User: Here are the two sequences.

Target, SH3 domain-binding glutamic acid-rich-like protein 3: MGIKLYYTTVTASRETLLFLQVKAQQAEMMRVLDSKSIQYELIDISVGGEVRDEMRKKAGNPTAVPPQIFNEDQYCGNYEMFSNAVEEDKLEQFLKLA

Starting binder: EKSSKPARRALRAFKRIRRLLKSDPEFERAFIELYESGKIRELAKFVYNFAFGGNIEDIDLDDLELAEKIAEKLIKIAKARRKAQQ

Modelled complex:
Amino acid sequence: MGIKLYYTTVTASRETLLFLQVKAQQAEMMRVLDSKSIQYELIDISVGGEVRDEMRKKAGNPTAVPPQIFNEDQYCGNYEMFSNAVEEDKLEQFLKLA
Amino acid sequence: EKSSKPARRALRAFKRIRRLLKSDPEFERAFIELYESGKIRELAKFVYNFAFGGNIEDIDLDDLELAEKIAEKLIKIAKARRKAQQ
């Protein structure tokens, strides 16, 4: 079982709004996963463009920004999809854990 | 009886942003700078979309006005904290 959360420790966005979105979204996803005791690996895309490009390729979206969440190599979704799954009490199904 | 679902999401978003403002100085500076540059509408869009998990450009005016009020309250709290630390 390998939940992988692609995130960034470095925000170099030229738009302040995108910076706020990324910071808030990845923090909330981590908080939720922690609160439900779901184990996950953090993958920092700021370490190099290859990691970012891998995230985008696996997500099928050439302009994807963090956070993006996967179960091993299977794309689960972005913050919007994650947030909706939490609200609907379907997070385990969303993460392909059930 | 009014739906509690939008209110619950708004309260959750308020609490999460408030926590981030307290714990992340870069986030706090960006949040306040956007407000002080006169971009309250953009800040409200951030608040709304964070609360509802979206990236909606076509936000209902009443919801946007509510998000603006939430943003203004968060600014007041953040600035009060700054002053108390001087």

Where do they meet?

Expert: On a helical face of the target. Binder helices 2 and 3 cover a largely nonpolar patch around the target's Leu17, Phe19, Leu20 and Ala24, reaching to Tyr79. Arginines on binder helix 1 pair with the target's Glu28 and Glu87. All structures and binding outcomes here are computed, not measured. Each mutant alters the binder and is compared with the template, the best design so far.

User: Take leucine 20 to serine, glutamate 26 to leucine and phenylalanine 31 to leucine. Binder Leu20 rests on target Ala24, Glu26 grazes target Phe19 and Lys23, and Phe31 covers target Leu20. Is binding predicted to strengthen or weaken?

Expert: It is predicted to weaken greatly, and no reliable pose emerges. Shrinking two hydrophobic side chains probably strips cover from the nonpolar patch.

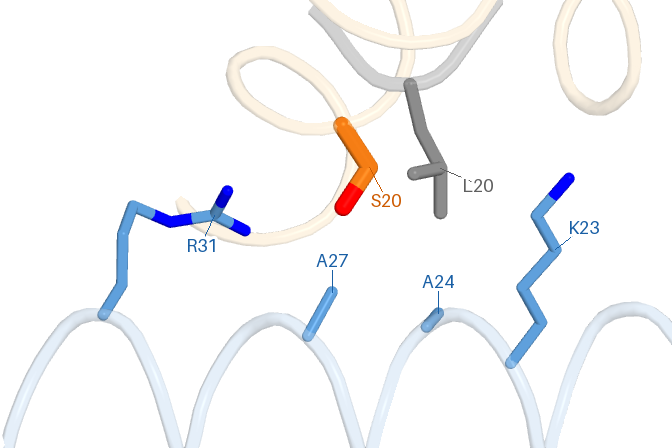
Leucine 20 to serine near target Lys23, Ala24, Ala27 and Arg31, with the old side chain gray, the new one orange and target residues blue. Only one of the repeated predictions is pictured each time, with dashes for its possible hydrogen bonds; the text follows the consensus of the predictions, so the two can differ.

User: Consider arginine 12 to lysine, glutamate 42 to lysine and phenylalanine 46 to leucine. Arg12 pairs with target Glu87, Glu42 brushes target Leu17, and Phe46 lies across target Leu17, Leu20, Gln21 and Ala24. What happens to the bound state?

Expert: It is strongly destabilised in the prediction, with no dependable pose. Losing the broad ring of Phe46 is a plausible cause, though the mutations are not separated.

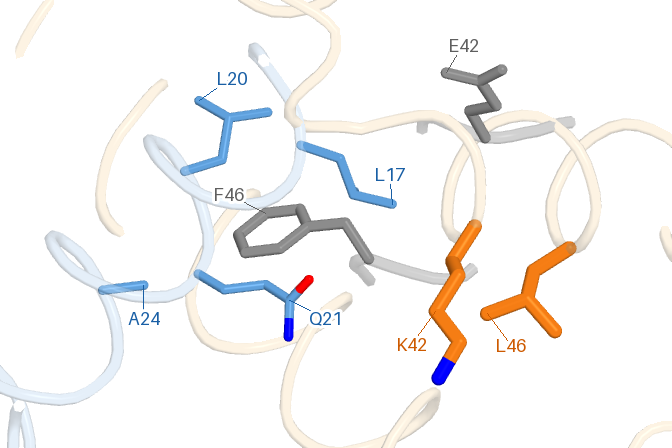
Phenylalanine 46 to leucine and glutamate 42 to lysine, laid onto the template's pose beside target Leu17, Leu20, Gln21 and Ala24.

User: Arg16 lies against target Glu28 and Arg31, and Phe27 against target Leu20 and Lys23. Do arginine 16 to lysine and phenylalanine 27 to lysine make a better binder?

Expert: No, a far poorer one is predicted, without a convincing pose. Lys27 would put a positive charge beside the target's Leu20 and Lys23, probably suiting neither.

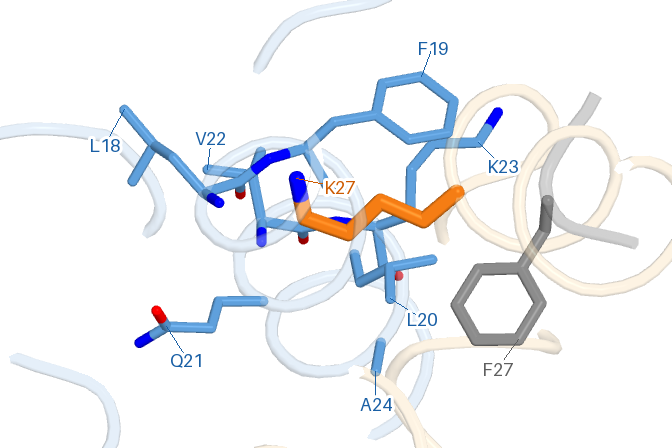
Phenylalanine 27 to lysine, laid onto the template's pose near target Phe19, Leu20, Lys23 and Ala24.

User: Ala10, in helix 1, makes no lasting target contact. Does alanine 10 to leucine undermine what the template does well?

Expert: No, it is predicted to build on it, and this becomes the template. Leu10 also stays off the target. Binder Glu42 settles on target Leu17, while binder Phe50 loses a backbone hydrogen bond to target Tyr79. These shifts hardly explain the gain; better packing within the binder is one possibility.

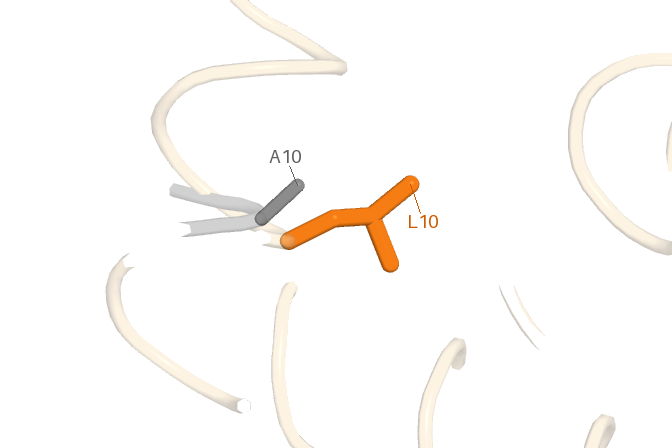
Alanine 10 to leucine, with no target residue near enough to draw.

User: I'm tempted to drop leucine 20 to tyrosine, phenylalanine 50 to tryptophan and glycine 53 to arginine. Binder Leu20 touches target Ala24; Phe50 sits on target Ala24, Gln25, Glu28 and Tyr79; and Gly53, in a loop, skims target Tyr79 and Glu80. Would I miss a better binder?

Expert: No, predicted binding declines sharply. Tyr20 hydrogen-bonds to target Glu28, Trp50 keeps the old partners, and Arg53 reaches target Ser83 and Glu87. However, binder Arg12 loses its salt bridge to that glutamate. The added bulk may disturb the fit.

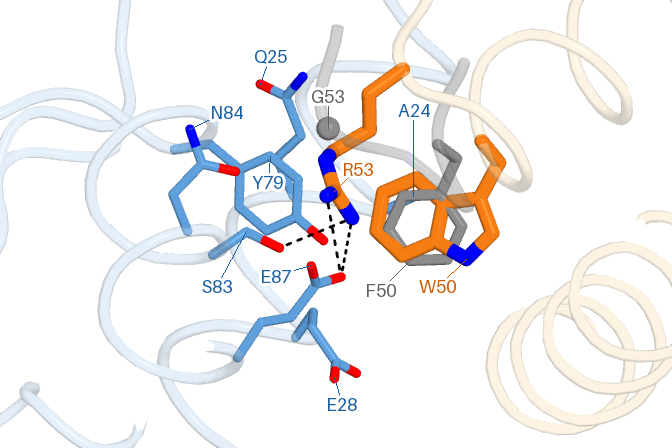
Phenylalanine 50 to tryptophan and glycine 53 to arginine, with target Ala24, Gln25, Glu28, Tyr79, Ser83 and Glu87.

User: Do arginine 16 to threonine and leucine 61 to proline enhance binding? Arg16 salt-bridges to target Glu28 but lies close to target Arg31. Leu61, in helix 4, has no steady target contact.

Expert: Yes, predicted binding improves, and both mutations enter the template. Binder Thr16 packs against and hydrogen-bonds to target Glu28, and binder Arg9 gains a hydrogen bond to target Ser83. Threonine probably keeps a polar link while relieving repulsion from the target's Arg31. Pro61 stays off the target but could contribute indirectly.

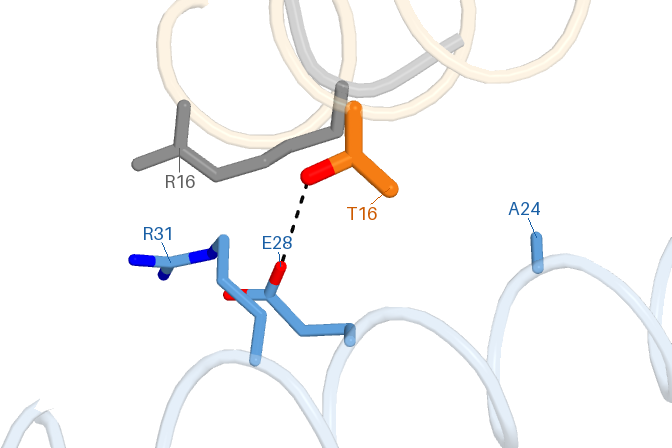
Arginine 16 to threonine beside target Ala24, Glu28 and Arg31.

User: What about asparagine 49 to glutamine, phenylalanine 50 to threonine and glycine 53 to glutamine? Asn49 grazes target Gln21, Phe50 spans target Ala24 to Tyr79, and Gly53 skims target Tyr79, Glu80 and Ser83. Stronger or weaker?

Expert: Much weaker, by prediction. Gln49 hydrogen-bonds to target Gln21 and Gln53 meets target Tyr79 and Ser83, but Thr50 scarcely reaches its neighbours, and binder Arg9 loses its hydrogen bonds to target Ser83 and Asn84. Threonine may be too short and polar for position 50.

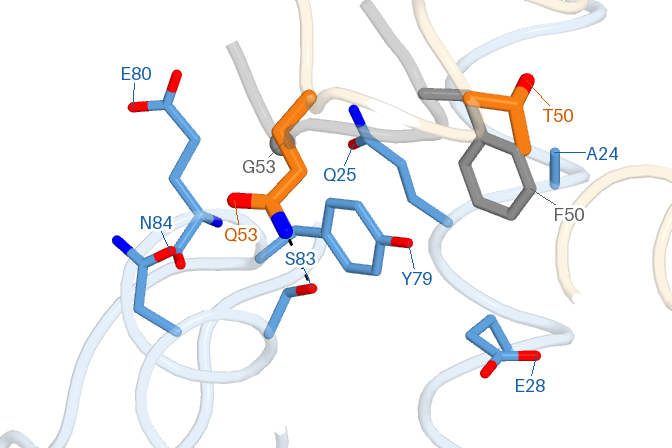
Phenylalanine 50 to threonine and glycine 53 to glutamine, with target Ala24, Gln25, Tyr79, Glu80 and Ser83.

User: How do arginine 19 to asparagine, phenylalanine 27 to proline and glutamate 42 to aspartate affect the bound state? They replace residues resting on the target's Arg31, its Leu20 and Lys23, and its Leu17, respectively.

Expert: The modelled bound state is destabilised. Asn19 loses contact, Asp42 retains target Leu17, and Pro27 touches target Phe19 and Lys23 but leaves target Leu20. Losing aromatic cover over that leucine may be the cost.

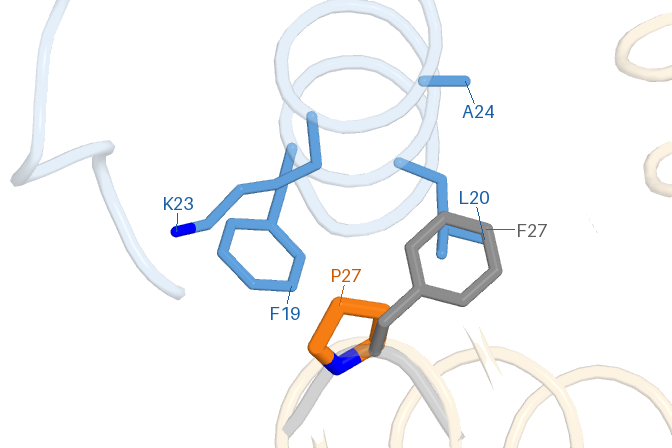
Phenylalanine 27 to proline beside target Phe19, Leu20, Lys23 and Ala24.

User: Is the mutant with glutamate 1 to histidine, serine 4 to proline and arginine 19 to proline a better binder? Of the old residues, only Arg19 steadily touches the target, at the like-charged Arg31.

Expert: No, it is predicted to be poorer. None of the new residues holds a target contact, although binder Thr16 gains target Ala27 and Arg31. Proline lacks a backbone NH, so these prolines may unsettle helix 1.

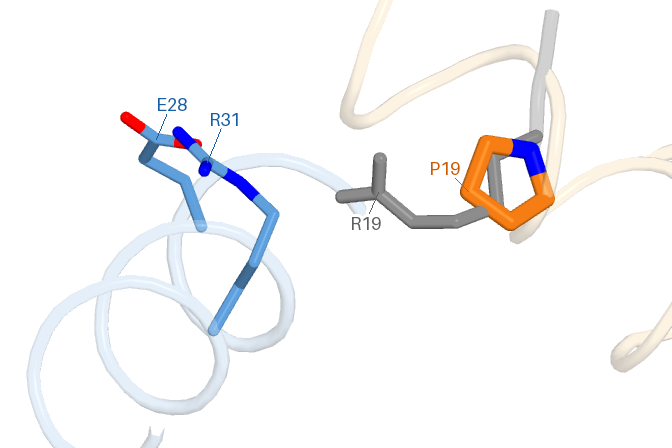
Arginine 19 to proline near target Glu28 and Arg31.

User: Lys15, in helix 1, has no stable target partner. Does lysine 15 to arginine undermine the template?

Expert: No, it keeps pace in the prediction, and the template stands. Arg15 preserves the charge and finds no steady partner either.

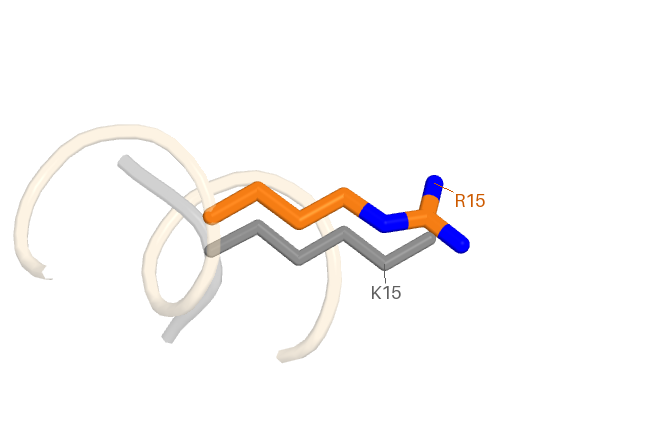
Lysine 15 to arginine, with no target residue near enough to draw.

User: Ser4, early in helix 1, is also off the target. Would skipping serine 4 to glutamate mean missing a better binder?

Expert: No, it is expected to bind about the same, so Ser4 stays. Glu4 makes no lasting contact, which probably leaves its charge with little influence.

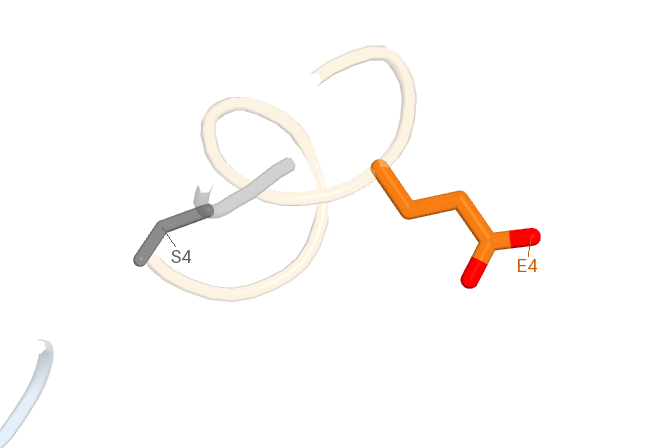
Serine 4 to glutamate, with the old binder laid onto the new pose and no target residue near enough to draw.

User: Binder Leu20 now covers target Ala24 and Ala27, and Phe46 covers target Leu20, Gln21 and Ala24. Do leucine 20 to glycine and phenylalanine 46 to isoleucine enhance binding?

Expert: No, predicted binding falls steeply, leaving no trustworthy pose. The target's small alanines probably need substantial side chains to fill the space above them, and both mutations remove volume there.

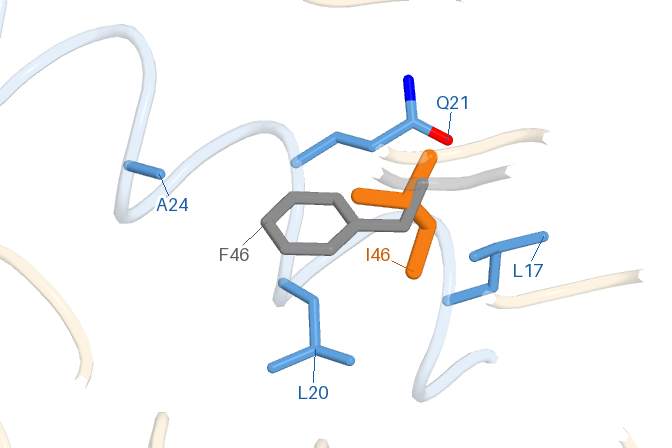
Phenylalanine 46 to isoleucine beside target Leu17, Leu20, Gln21 and Ala24.

User: Arg9 hydrogen-bonds to target Ser83 and Asn84 and leans on Glu87, while Gly53 skims the target near Tyr79. Do arginine 9 to threonine and glycine 53 to asparagine strengthen or weaken binding?

Expert: They are predicted to weaken it. Asn53 packs on target Tyr79 and Glu80 and bonds to the latter's backbone, but Thr9 loses contact, and binder Arg8 loses its salt bridge to target Glu87. Arginine's reach seems useful at this edge.

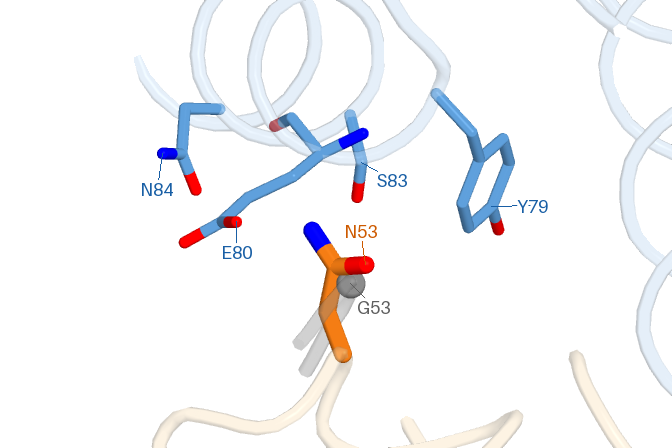
Glycine 53 to asparagine beside target Tyr79, Glu80, Ser83 and Asn84.

User: Take arginine 9 to leucine and phenylalanine 27 to glutamate, replacing that same arginine and the ring on target Leu20 and Lys23. How does the bound state respond?

Expert: It is severely destabilised in the prediction, with no credible pose. Leucine cannot make arginine's hydrogen bonds. Glutamate might complement the target's Lys23, but is probably poor cover for its Leu20.

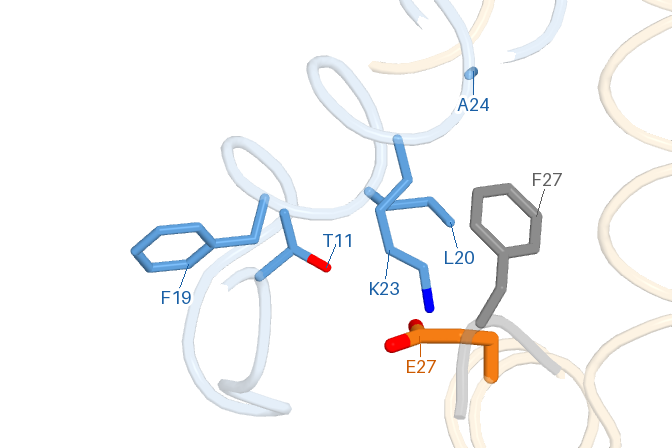
Phenylalanine 27 to glutamate near target Phe19, Leu20, Lys23 and Ala24.

User: Do arginine 8 to glutamine, glutamate 42 to serine and phenylalanine 50 to tyrosine give a better binder? Arg8 pairs with target Glu87, Glu42 rests on target Leu17, and Phe50 lies among target Ala24, Gln25, Glu28 and Tyr79.

Expert: No, the predicted binder is much poorer. Gln8 and Ser42 lose contact. Tyr50 hydrogen-bonds to target Tyr79 and the backbone of target Gln21, but binder Phe46 slips off target Ala24. The new bonds apparently fail to repay the lost packing and charge pairing.

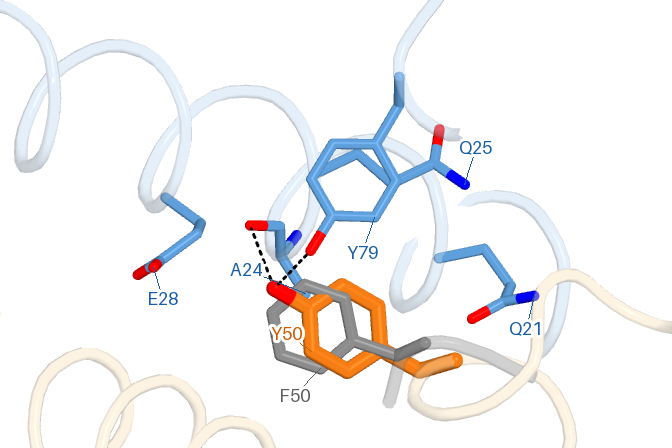
Phenylalanine 50 to tyrosine among target Gln21, Ala24, Gln25, Glu28 and Tyr79.

User: Do leucine 34 to methionine, phenylalanine 50 to leucine and glycine 53 to proline undermine the template? Leu34 touches target Thr16 and Leu17, Phe50 spans target Ala24 to Tyr79, and Gly53 skims target Tyr79, Glu80 and Ser83.

Expert: No, they are predicted to improve on it, and all join the template. Met34 keeps the same partners. Leu50 packs on target Ala24, Gln25 and Tyr79, with a backbone hydrogen bond to the tyrosine, and Pro53 sits against target Tyr79, Glu80 and Ser83. Binder Thr16 also gains target Ala27 and Arg31. A compact hydrophobe and a stiffer loop may fit more snugly, but no single mutation can be credited.

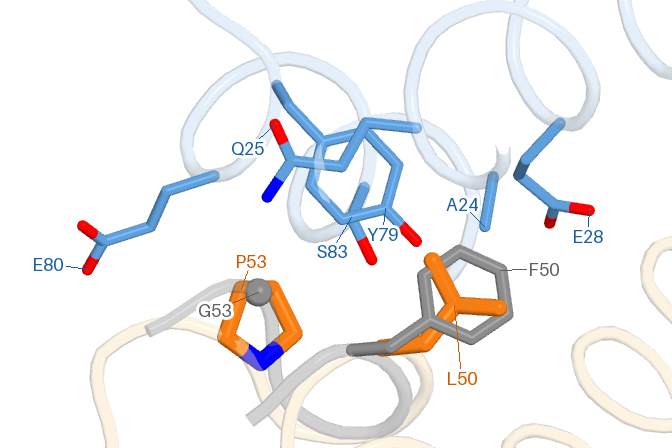
Phenylalanine 50 to leucine and glycine 53 to proline, with target Ala24, Gln25, Tyr79, Glu80 and Ser83.

User: Would I miss a better binder by dropping arginine 8 to histidine, phenylalanine 27 to alanine and proline 53 to threonine? Arg8 pairs with target Glu87, Phe27 covers target Leu20 and Lys23, and Pro53 has the contacts you just described.

Expert: No, computed binding drops a long way. His8 and Ala27 on the binder hardly reach the old partners, and Thr53 keeps target Tyr79 and Glu80 but loses Ser83. The interface probably loosens in several places at once.

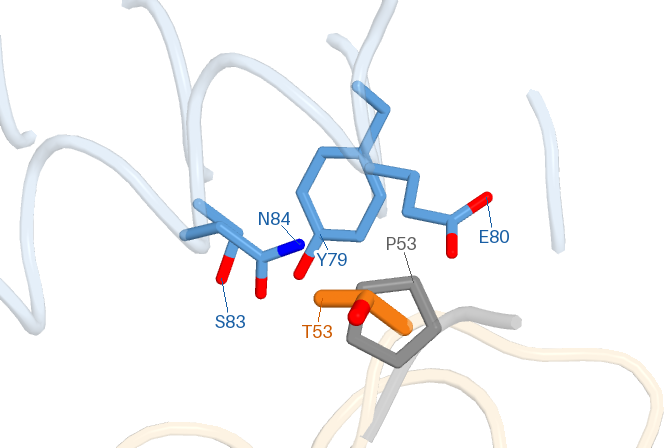
Proline 53 to threonine beside target Tyr79, Glu80, Ser83 and Asn84.

User: Glu65, in helix 4, has no lasting target contact. Does glutamate 65 to lysine enhance binding?

Expert: No, predicted binding is about the same, and the template is kept. Lys65 also stays off the target, which likely explains why reversing the charge matters little.

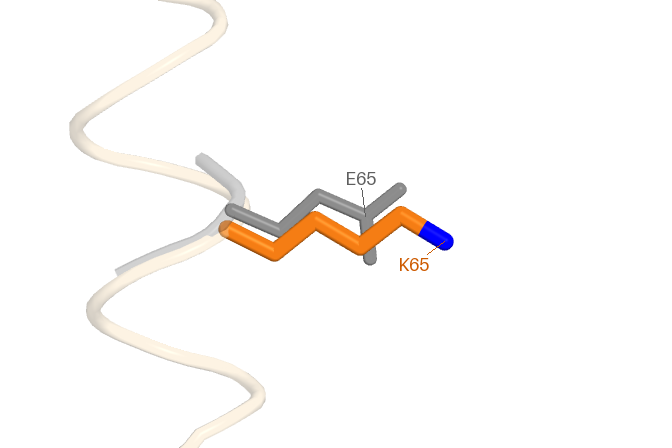
Glutamate 65 to lysine, with no target residue near enough to draw.

User: Which design is best overall?

Expert: The template carrying Leu10, Thr16, Met34, Leu50, Pro53 and Pro61, which is predicted to bind far better than the starting design.

Its sequence: EKSSKPARRLLRAFKTIRRLLKSDPEFERAFIEMYESGKIRELAKFVYNLAFPGNIEDIDPDDLELAEKIAEKLIKIAKARRKAQQ

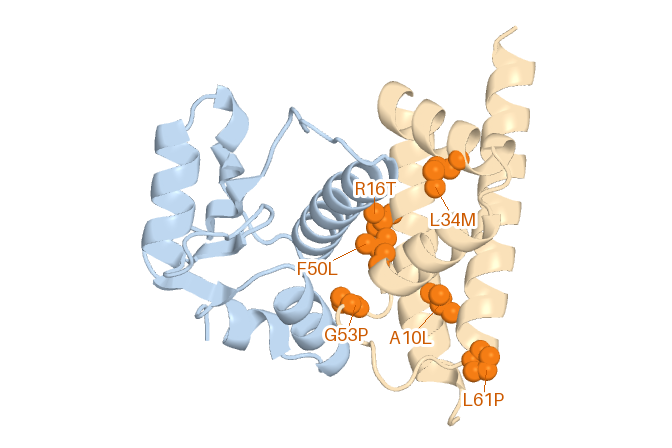
The final complex, with the target pale blue, the binder pale orange and side chains that differ from the start as orange spheres.

User: What does this target want from a binder?

Expert: The predictions favor hydrophobic cover at the centre: binder Phe27, Phe31 and Phe46 around the target's Leu20, binder Leu20 over its Ala24 and Ala27, and binder Met34 on its Thr16 and Leu17. Near the target's Tyr79, they favor leucine at binder position 50 together with proline at 53.

At the rim, they favor arginines at binder positions 8, 9 and 12, facing the target's Ser83, Asn84 and Glu87, and a small hydrogen-bonding residue at 16, beside its Glu28 and Arg31. Leu10 helps without touching the target.

They argue against shrinking binder positions 20, 27 or 46, charging 27, putting tryptophan, tyrosine or threonine at 50, adding prolines to helix 1, and trading packing for extra hydrogen bonds. Most of these mutations come in combination, so their individual effects remain inferences.